Student: The target is a DUF3892 domain-containing protein from Bradyrhizobium.

Target sequence: MAKRVRIRCINKTDRRSAHERIKNVGGLNSDGTRWKLSVKKTIRNLESREWEYYVEESGVTVEVIVATDGRHKYIKTTVDRIQPDNLLSLPEFP

Starting binder: QNFADMTEEQLDELAEFVEDIYDLALKHARESGSENSEEVERLYAFWDRFLDSDYYPSPEELRELRRLLRILRRRAERRRAAAQ

Co-folded model of the target and the binder:
Amino acid sequence: MAKRVRIRCINKTDRRSAHERIKNVGGLNSDGTRWKLSVKKTIRNLESREWEYYVEESGVTVEVIVATDGRHKYIKTTVDRIQPDNLLSLPEFP
Amino acid sequence: QNFADMTEEQLDELAEFVEDIYDLALKHARESGSENSEEVERLYAFWDRFLDSDYYPSPEELRELRRLLRILRRRAERRRAAAQ
């Protein structure tokens, strides 16, 4: 059974394509401490099927998935087109 | 790819190090106007492989990344010096 974790925030970095500009994702543990993962680790976790990630706004849950542009993998939500606009719109954390 | 010799924490640390080198090298390329350079094309080719969840660079590939960073850093330093 996969562990479900909410992504609340991201770090961005200036890279070639918009879908590559998510550097880290993050959120809060149940004890109130913060967590952070790289996109590479997030992809690795999703592909292991041991983890699921989601975003939530106004009570609506949207799943995060691995996608490809034909060259390499990236992450987006299930309602994003090609670009991960719903992830890119999340607040940044320090 | 042989992950048996590294812990997940060690792999995460390696990946973070690689990502920092990549981002810093690209920053230097932008600062020097070198975005279309052969060095940046090599960085992009590496990055395309790196995002595969099973790929981690060898020591030789890390040396090449560091070499590309040094080249692009020196170009950015020269550009800044010329502009001041």

Tutor: Every structure and binding outcome here is a prediction drawn from a modelled interface, not a measurement.

Student: Is phenylalanine in place of the binder's Asp12 a favourable mutation?

Tutor: No, it is predicted to be strongly unfavourable. Asp12, in helix 1, lies against the target's Lys41 and forms a salt bridge with it. Phenylalanine cannot pair charges, which may be why no reliable binding mode emerges. The starting binder remains the reference, our best design so far.

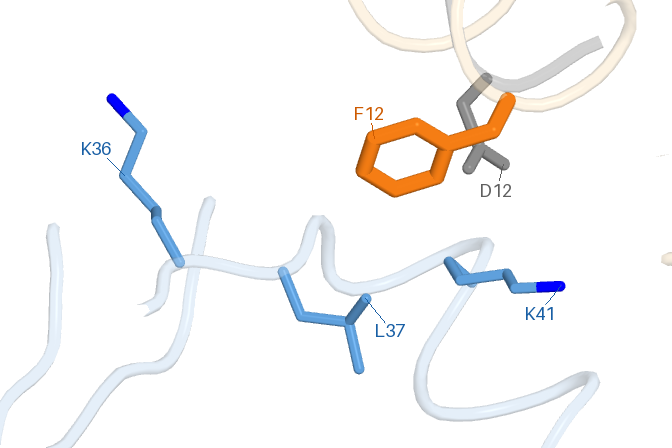
Phenylalanine in place of Asp12 near target Lys36, Leu37 and Lys41, with the old side chain gray, the new one orange and target residues blue. These views use one predicted model apiece and draw its polar contacts as dashes; the text follows the consensus of the predictions, so the two can differ.

Student: Is binding impaired by tryptophan in place of Tyr44?

Tutor: Yes, predicted binding is impaired. Tyr44, in helix 2, rests against the target's Arg16. With tryptophan the binder's placement becomes uncertain, so perhaps the larger ring fits poorly.

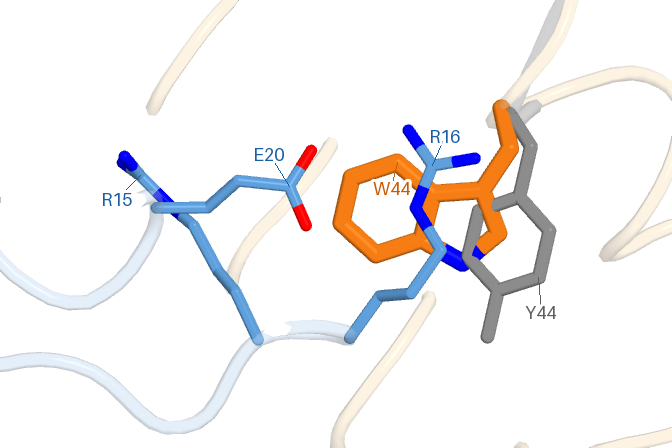
Tryptophan in place of Tyr44, overlaid on the reference pose, near target Arg15, Arg16 and Glu20.

Student: What is the net effect of tryptophan in place of Leu51?

Tutor: Essentially none is predicted. Leu51, in helix 2, touches the target's His72. Tryptophan also reaches target Val39 and Lys40 and hydrogen-bonds to the Lys73 backbone. Elsewhere, salt bridges appear while the binder's Tyr22 and Ser53 each lose a contact, so the changes may cancel. Leucine stays.

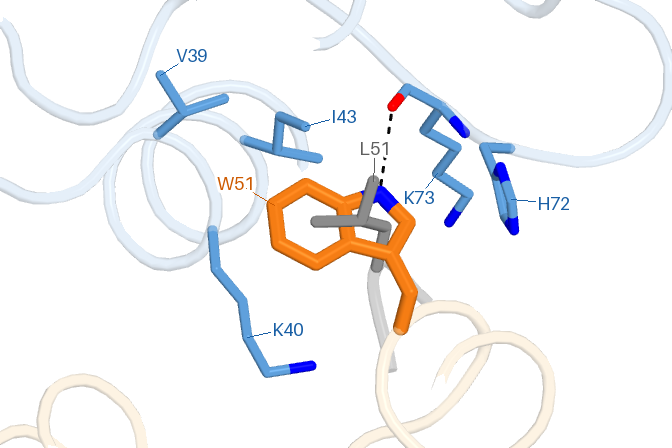
Tryptophan in place of Leu51, near target Val39, Lys40, His72 and Lys73.

Student: Is glutamine in place of Asp23 favourable?

Tutor: No, the prediction is very unfavourable. Asp23, in helix 1, hydrogen-bonds to the target's Thr13 and forms salt bridges with its Arg15 and Lys23. The glutamine design has no dependable pose, suggesting that the negative charge matters.

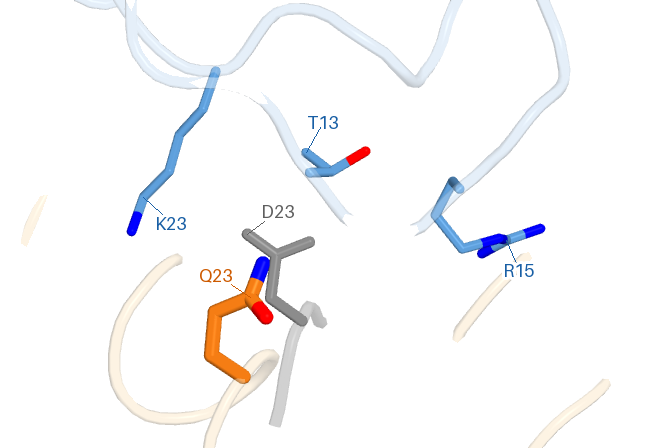
Glutamine in place of Asp23, near target Thr13, Arg15 and Lys23.

Student: Does tryptophan in place of Glu19 impair binding?

Tutor: Yes, severely in the prediction, with no convincing complex. Glu19, in helix 1, only grazes the target's Arg15, Lys23, Ser38 and Lys40, so its contacts explain little. These largely positive surroundings may prefer an acid to a bulky ring.

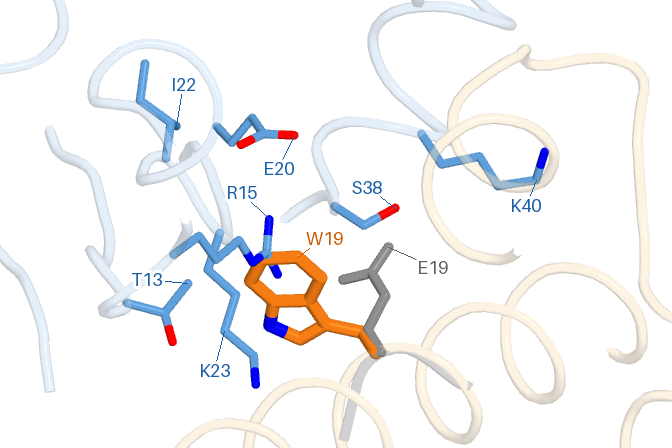
Tryptophan in place of Glu19, overlaid on the reference pose, near target Arg15, Lys23, Ser38 and Lys40.

Student: What is the net effect of phenylalanine in place of Glu16?

Tutor: A net gain in predicted binding. Glu16, in helix 1, makes no lasting contact, whereas phenylalanine lies across the target's Asn24, Lys36, Leu37 and Ser38, probably burying this strand surface. The binder's Glu19 also settles against target Lys23 and Ser38. This design becomes the reference.

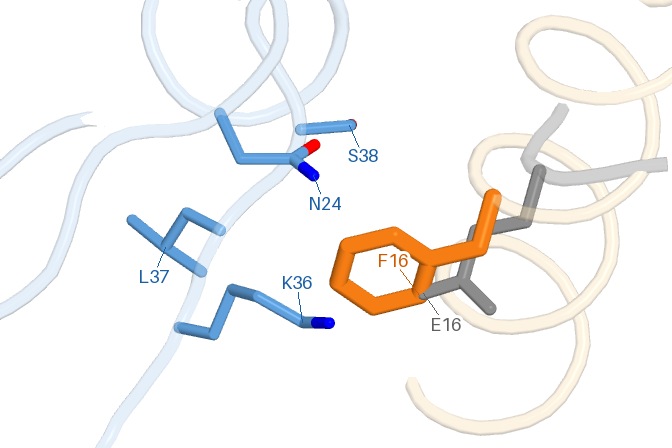
Phenylalanine in place of Glu16, near target Asn24, Lys36, Leu37 and Ser38.

Student: Is tryptophan in place of Tyr56 a favourable change?

Tutor: Yes, it is predicted to be favourable. The loop residue Tyr56 leans on the target's Lys40, while tryptophan spans both Lys40 and Lys41. Lysine has a long hydrocarbon stem, and the broader ring plausibly covers more of that surface. Trp56 joins the reference.

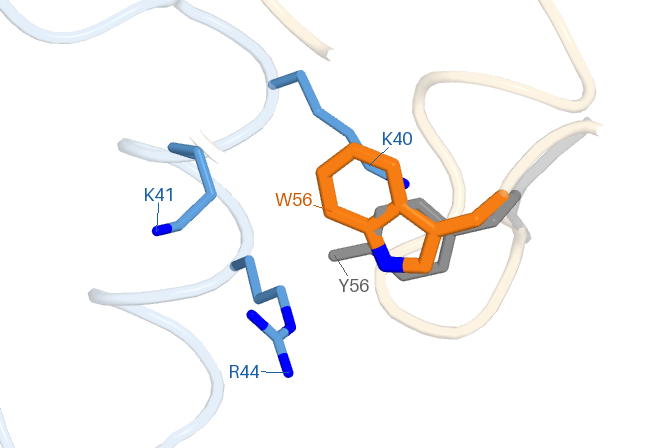
Tryptophan in place of Tyr56, near target Lys40, Lys41 and Arg44.

Student: Is binding impaired by leucine in place of Glu19?

Tutor: Yes, modelled binding is badly impaired. Leucine keeps the packing against the target's Lys23 and Ser38 but cannot hydrogen-bond to its Asn24. Although some contacts form elsewhere, the binder's Asp23 also loses its hold on target Thr13. Packing alone seems insufficient here.

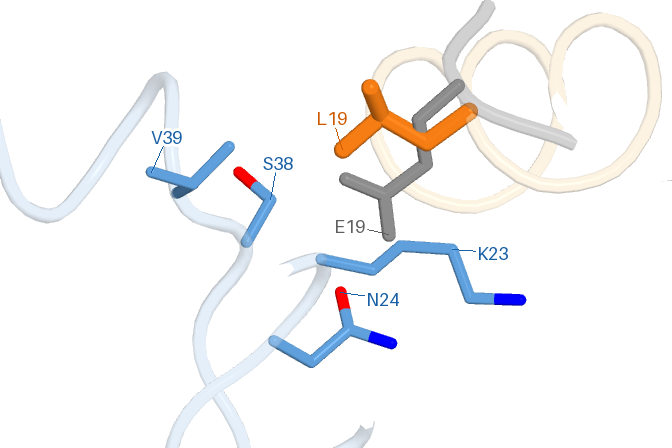
Leucine in place of Glu19, near target Lys23, Asn24 and Ser38.

Student: What is the net effect of glutamate in place of Leu11?

Tutor: A net gain is predicted. Leu11, in helix 1, scarcely meets the target's Lys41 and Arg44. Glutamate lies along Lys41 and forms salt bridges with both, apparently outweighing the lost bridge between binder Glu8 and target Arg44. Glu11 is carried forward.

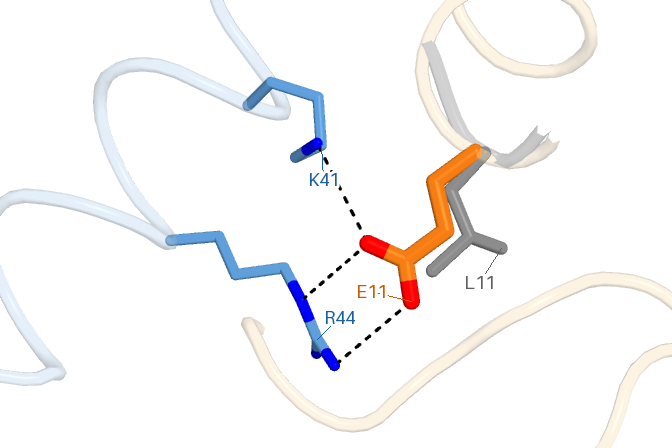
Glutamate in place of Leu11, near target Lys41 and Arg44.

Student: Is glutamate in place of Phe16 favourable?

Tutor: No, this reversal is predicted to be highly unfavourable. Glutamate now forms a salt bridge with the target's Lys36, but the ring's packing disappears, and binder Glu19 loses contact with target Lys23 and Asn24. The charge pair seems a poor substitute.

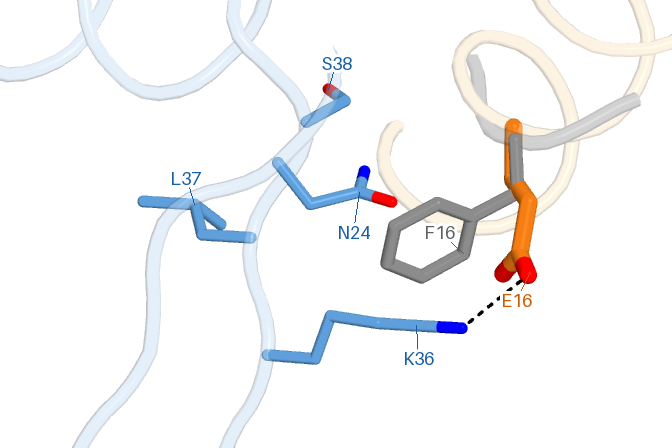
Glutamate in place of Phe16, near target Asn24, Lys36, Leu37 and Ser38.

Student: Does asparagine in place of Phe16 impair binding?

Tutor: Yes, predicted binding falls steeply. Asparagine merely brushes the target's Asn24 and Ser38, and binder Glu19 loses the same contacts again. Since a neutral polar residue also fares badly, the missing ring is the likelier cause than charge.

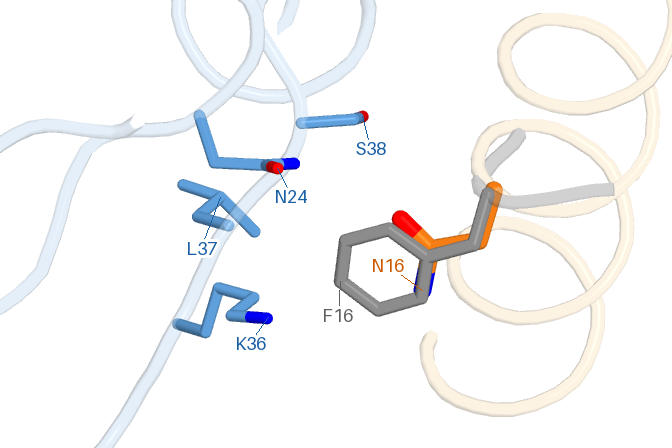
Asparagine in place of Phe16, near target Asn24, Lys36, Leu37 and Ser38.

Student: What is the net effect of tryptophan in place of Phe16?

Tutor: No appreciable effect is predicted. Tryptophan gives up the target's Leu37 but still covers Lys36 and Ser38, and it hydrogen-bonds to Asn24. Either aromatic ring appears to suit this patch. The reference keeps Phe16.

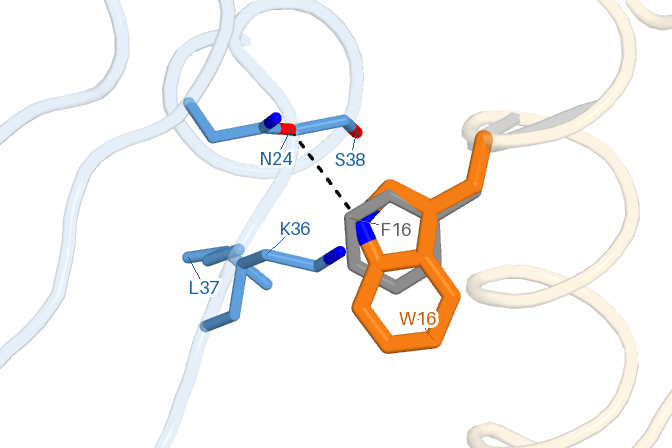
Tryptophan in place of Phe16, near target Asn24, Lys36, Leu37 and Ser38.

Student: Is lysine in place of Glu19 favourable?

Tutor: No, it is computed to be very unfavourable. Glu19 sits against the target's Lys23 and hydrogen-bonds to its Asn24, while the lysine design cannot be placed reliably. A positive charge here is probably repelled.

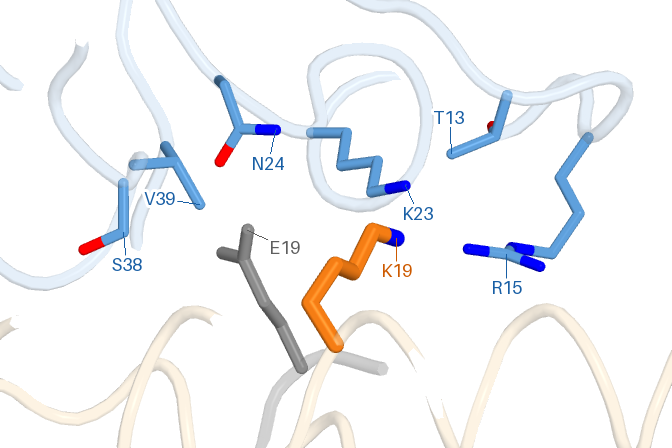
Lysine in place of Glu19, near target Arg15, Lys23 and Asn24.

Student: Is binding impaired by aspartate in place of Glu11?

Tutor: Yes, it is predicted to weaken. Aspartate still touches the target's Lys41 but loses the salt bridges to Lys41 and Arg44. It has the same charge on a chain one carbon shorter, so reach appears to matter.

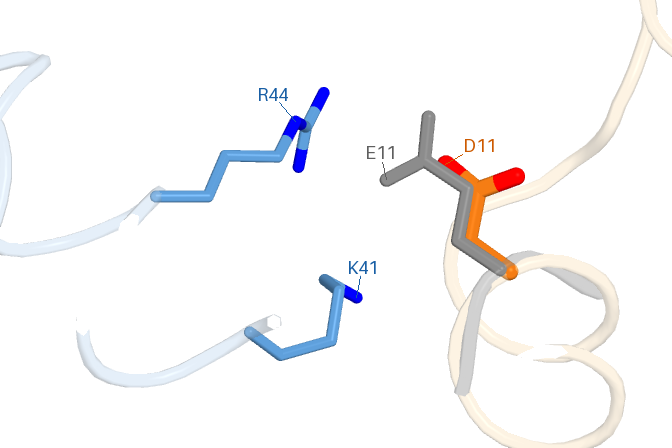
Aspartate in place of Glu11, near target Lys41 and Arg44.

Student: What is the net effect of threonine in place of Ala15?

Tutor: A large net loss in predicted binding. Ala15, in helix 1, nestles against the target's Lys40, which threonine hardly contacts. Binder Glu11 also loses its grip on target Lys41, and binder Ser53 its backbone hydrogen bond to target Arg44. The branched side chain may wedge the surfaces apart.

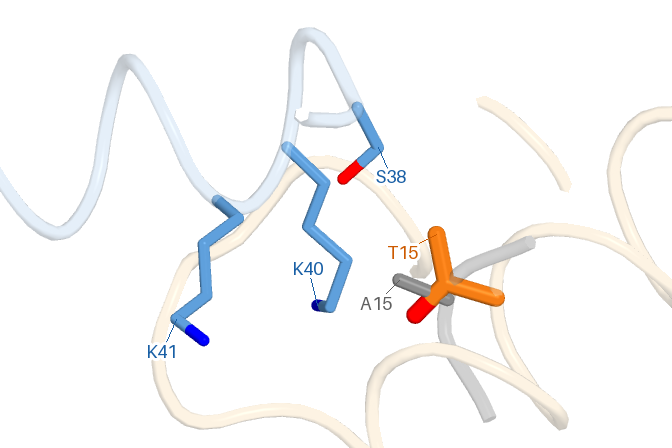
Threonine in place of Ala15, near target Ser38, Lys40 and Lys41.

Student: Is glycine in place of Phe50 favourable?

Tutor: No, the prediction is strongly unfavourable, with no trustworthy pose. Phe50, in helix 2, holds the target's Lys40 through packing and a backbone hydrogen bond. Glycine removes the ring and may loosen the helix that positions that bond.

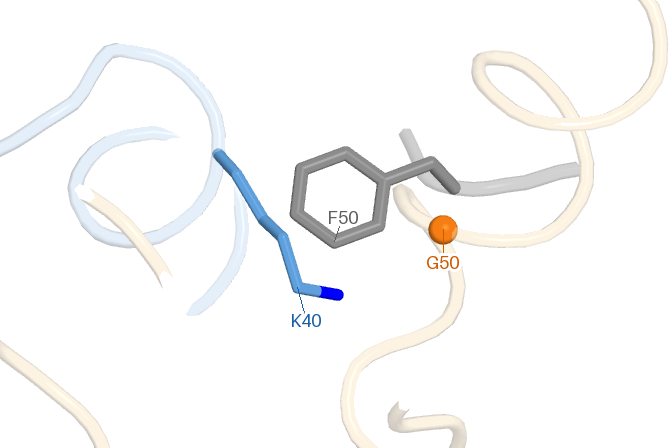
Glycine in place of Phe50, near target Lys40.

Student: Does glutamate in place of Leu51 impair binding?

Tutor: Yes, predicted binding suffers greatly, and the arrangement of the complex becomes uncertain. In the reference, Leu51 rests on the target's Lys40 and His72. Given the earlier tolerance of tryptophan, this spot seems to need nonpolar bulk, despite the positive charges nearby.

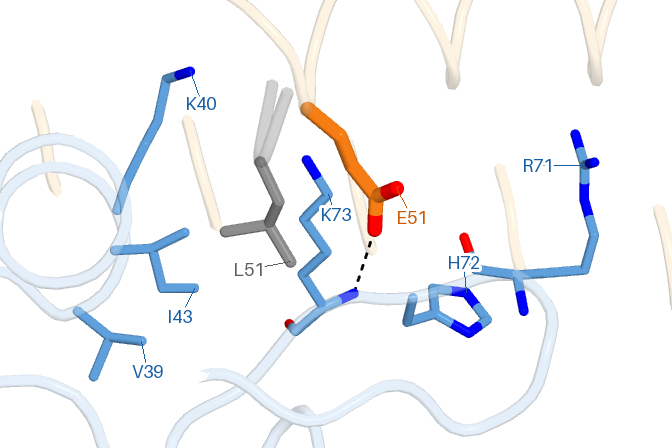
Glutamate in place of Leu51, near target Val39, Lys40, Ile43 and His72.

Student: What is the net effect of glutamine in place of Glu8?

Tutor: Predicted binding is about the same. Glu8, in helix 1, forms a salt bridge with the target's Lys41, and glutamine substitutes a hydrogen bond that seems to suffice. The reference keeps Glu8.

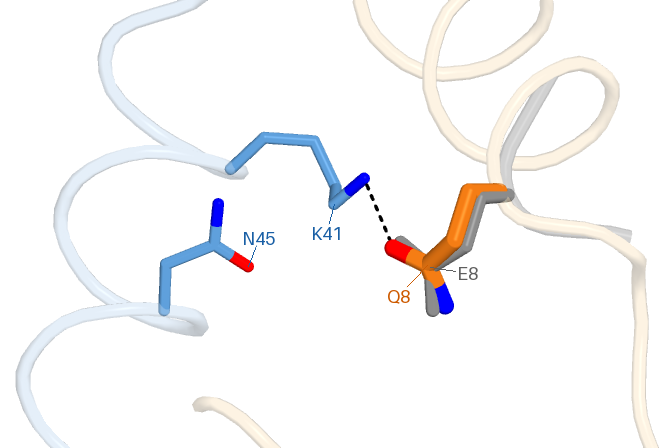
Glutamine in place of Glu8, near target Lys41 and Asn45.

Student: Which design is best overall?

Tutor: The one with phenylalanine in place of Glu16, tryptophan in place of Tyr56 and glutamate in place of Leu11. It is predicted to bind far better than the starting binder, through a confidently modelled interface.

Final sequence: QNFADMTEEQEDELAFFVEDIYDLALKHARESGSENSEEVERLYAFWDRFLDSDYWPSPEELRELRRLLRILRRRAERRRAAAQ

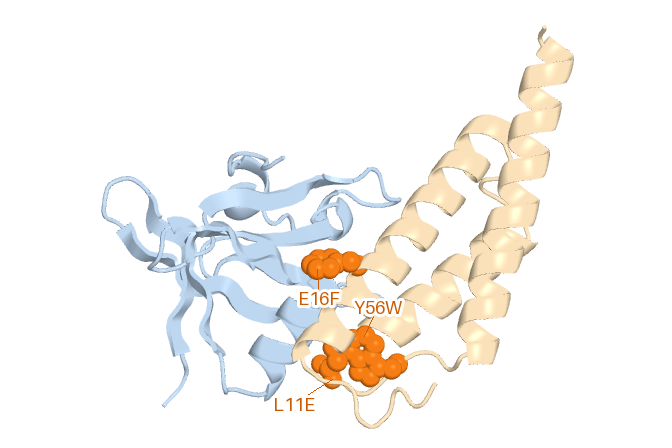
The final complex, with the target pale blue, the binder pale orange and the side chains that differ from the start as orange spheres.

Student: What does this target want from a binder?

Tutor: The predictions favour acids that reach its lysines and arginines. On the binder, that means Glu11 for target Lys41 and Arg44, Asp12 for target Lys41, and Asp23 for target Arg15 and Lys23. Binder Glu19 suits target Lys23 and Asn24, while position 8 tolerates glutamine.

They also favour well-fitted packing: an aromatic ring at binder position 16 over the target's strands, tryptophan at 56 across target Lys40 and Lys41, and the binder's Ala15, Phe50 and Leu51 around that same Lys40. Tyrosine suits position 44, against target Arg16.

They argue against replacing the binder's acids at 12, 19 or 23, shortening the one at 11, enlarging 15 or 44, removing the ring at 16 or 50, or putting an acid at 51.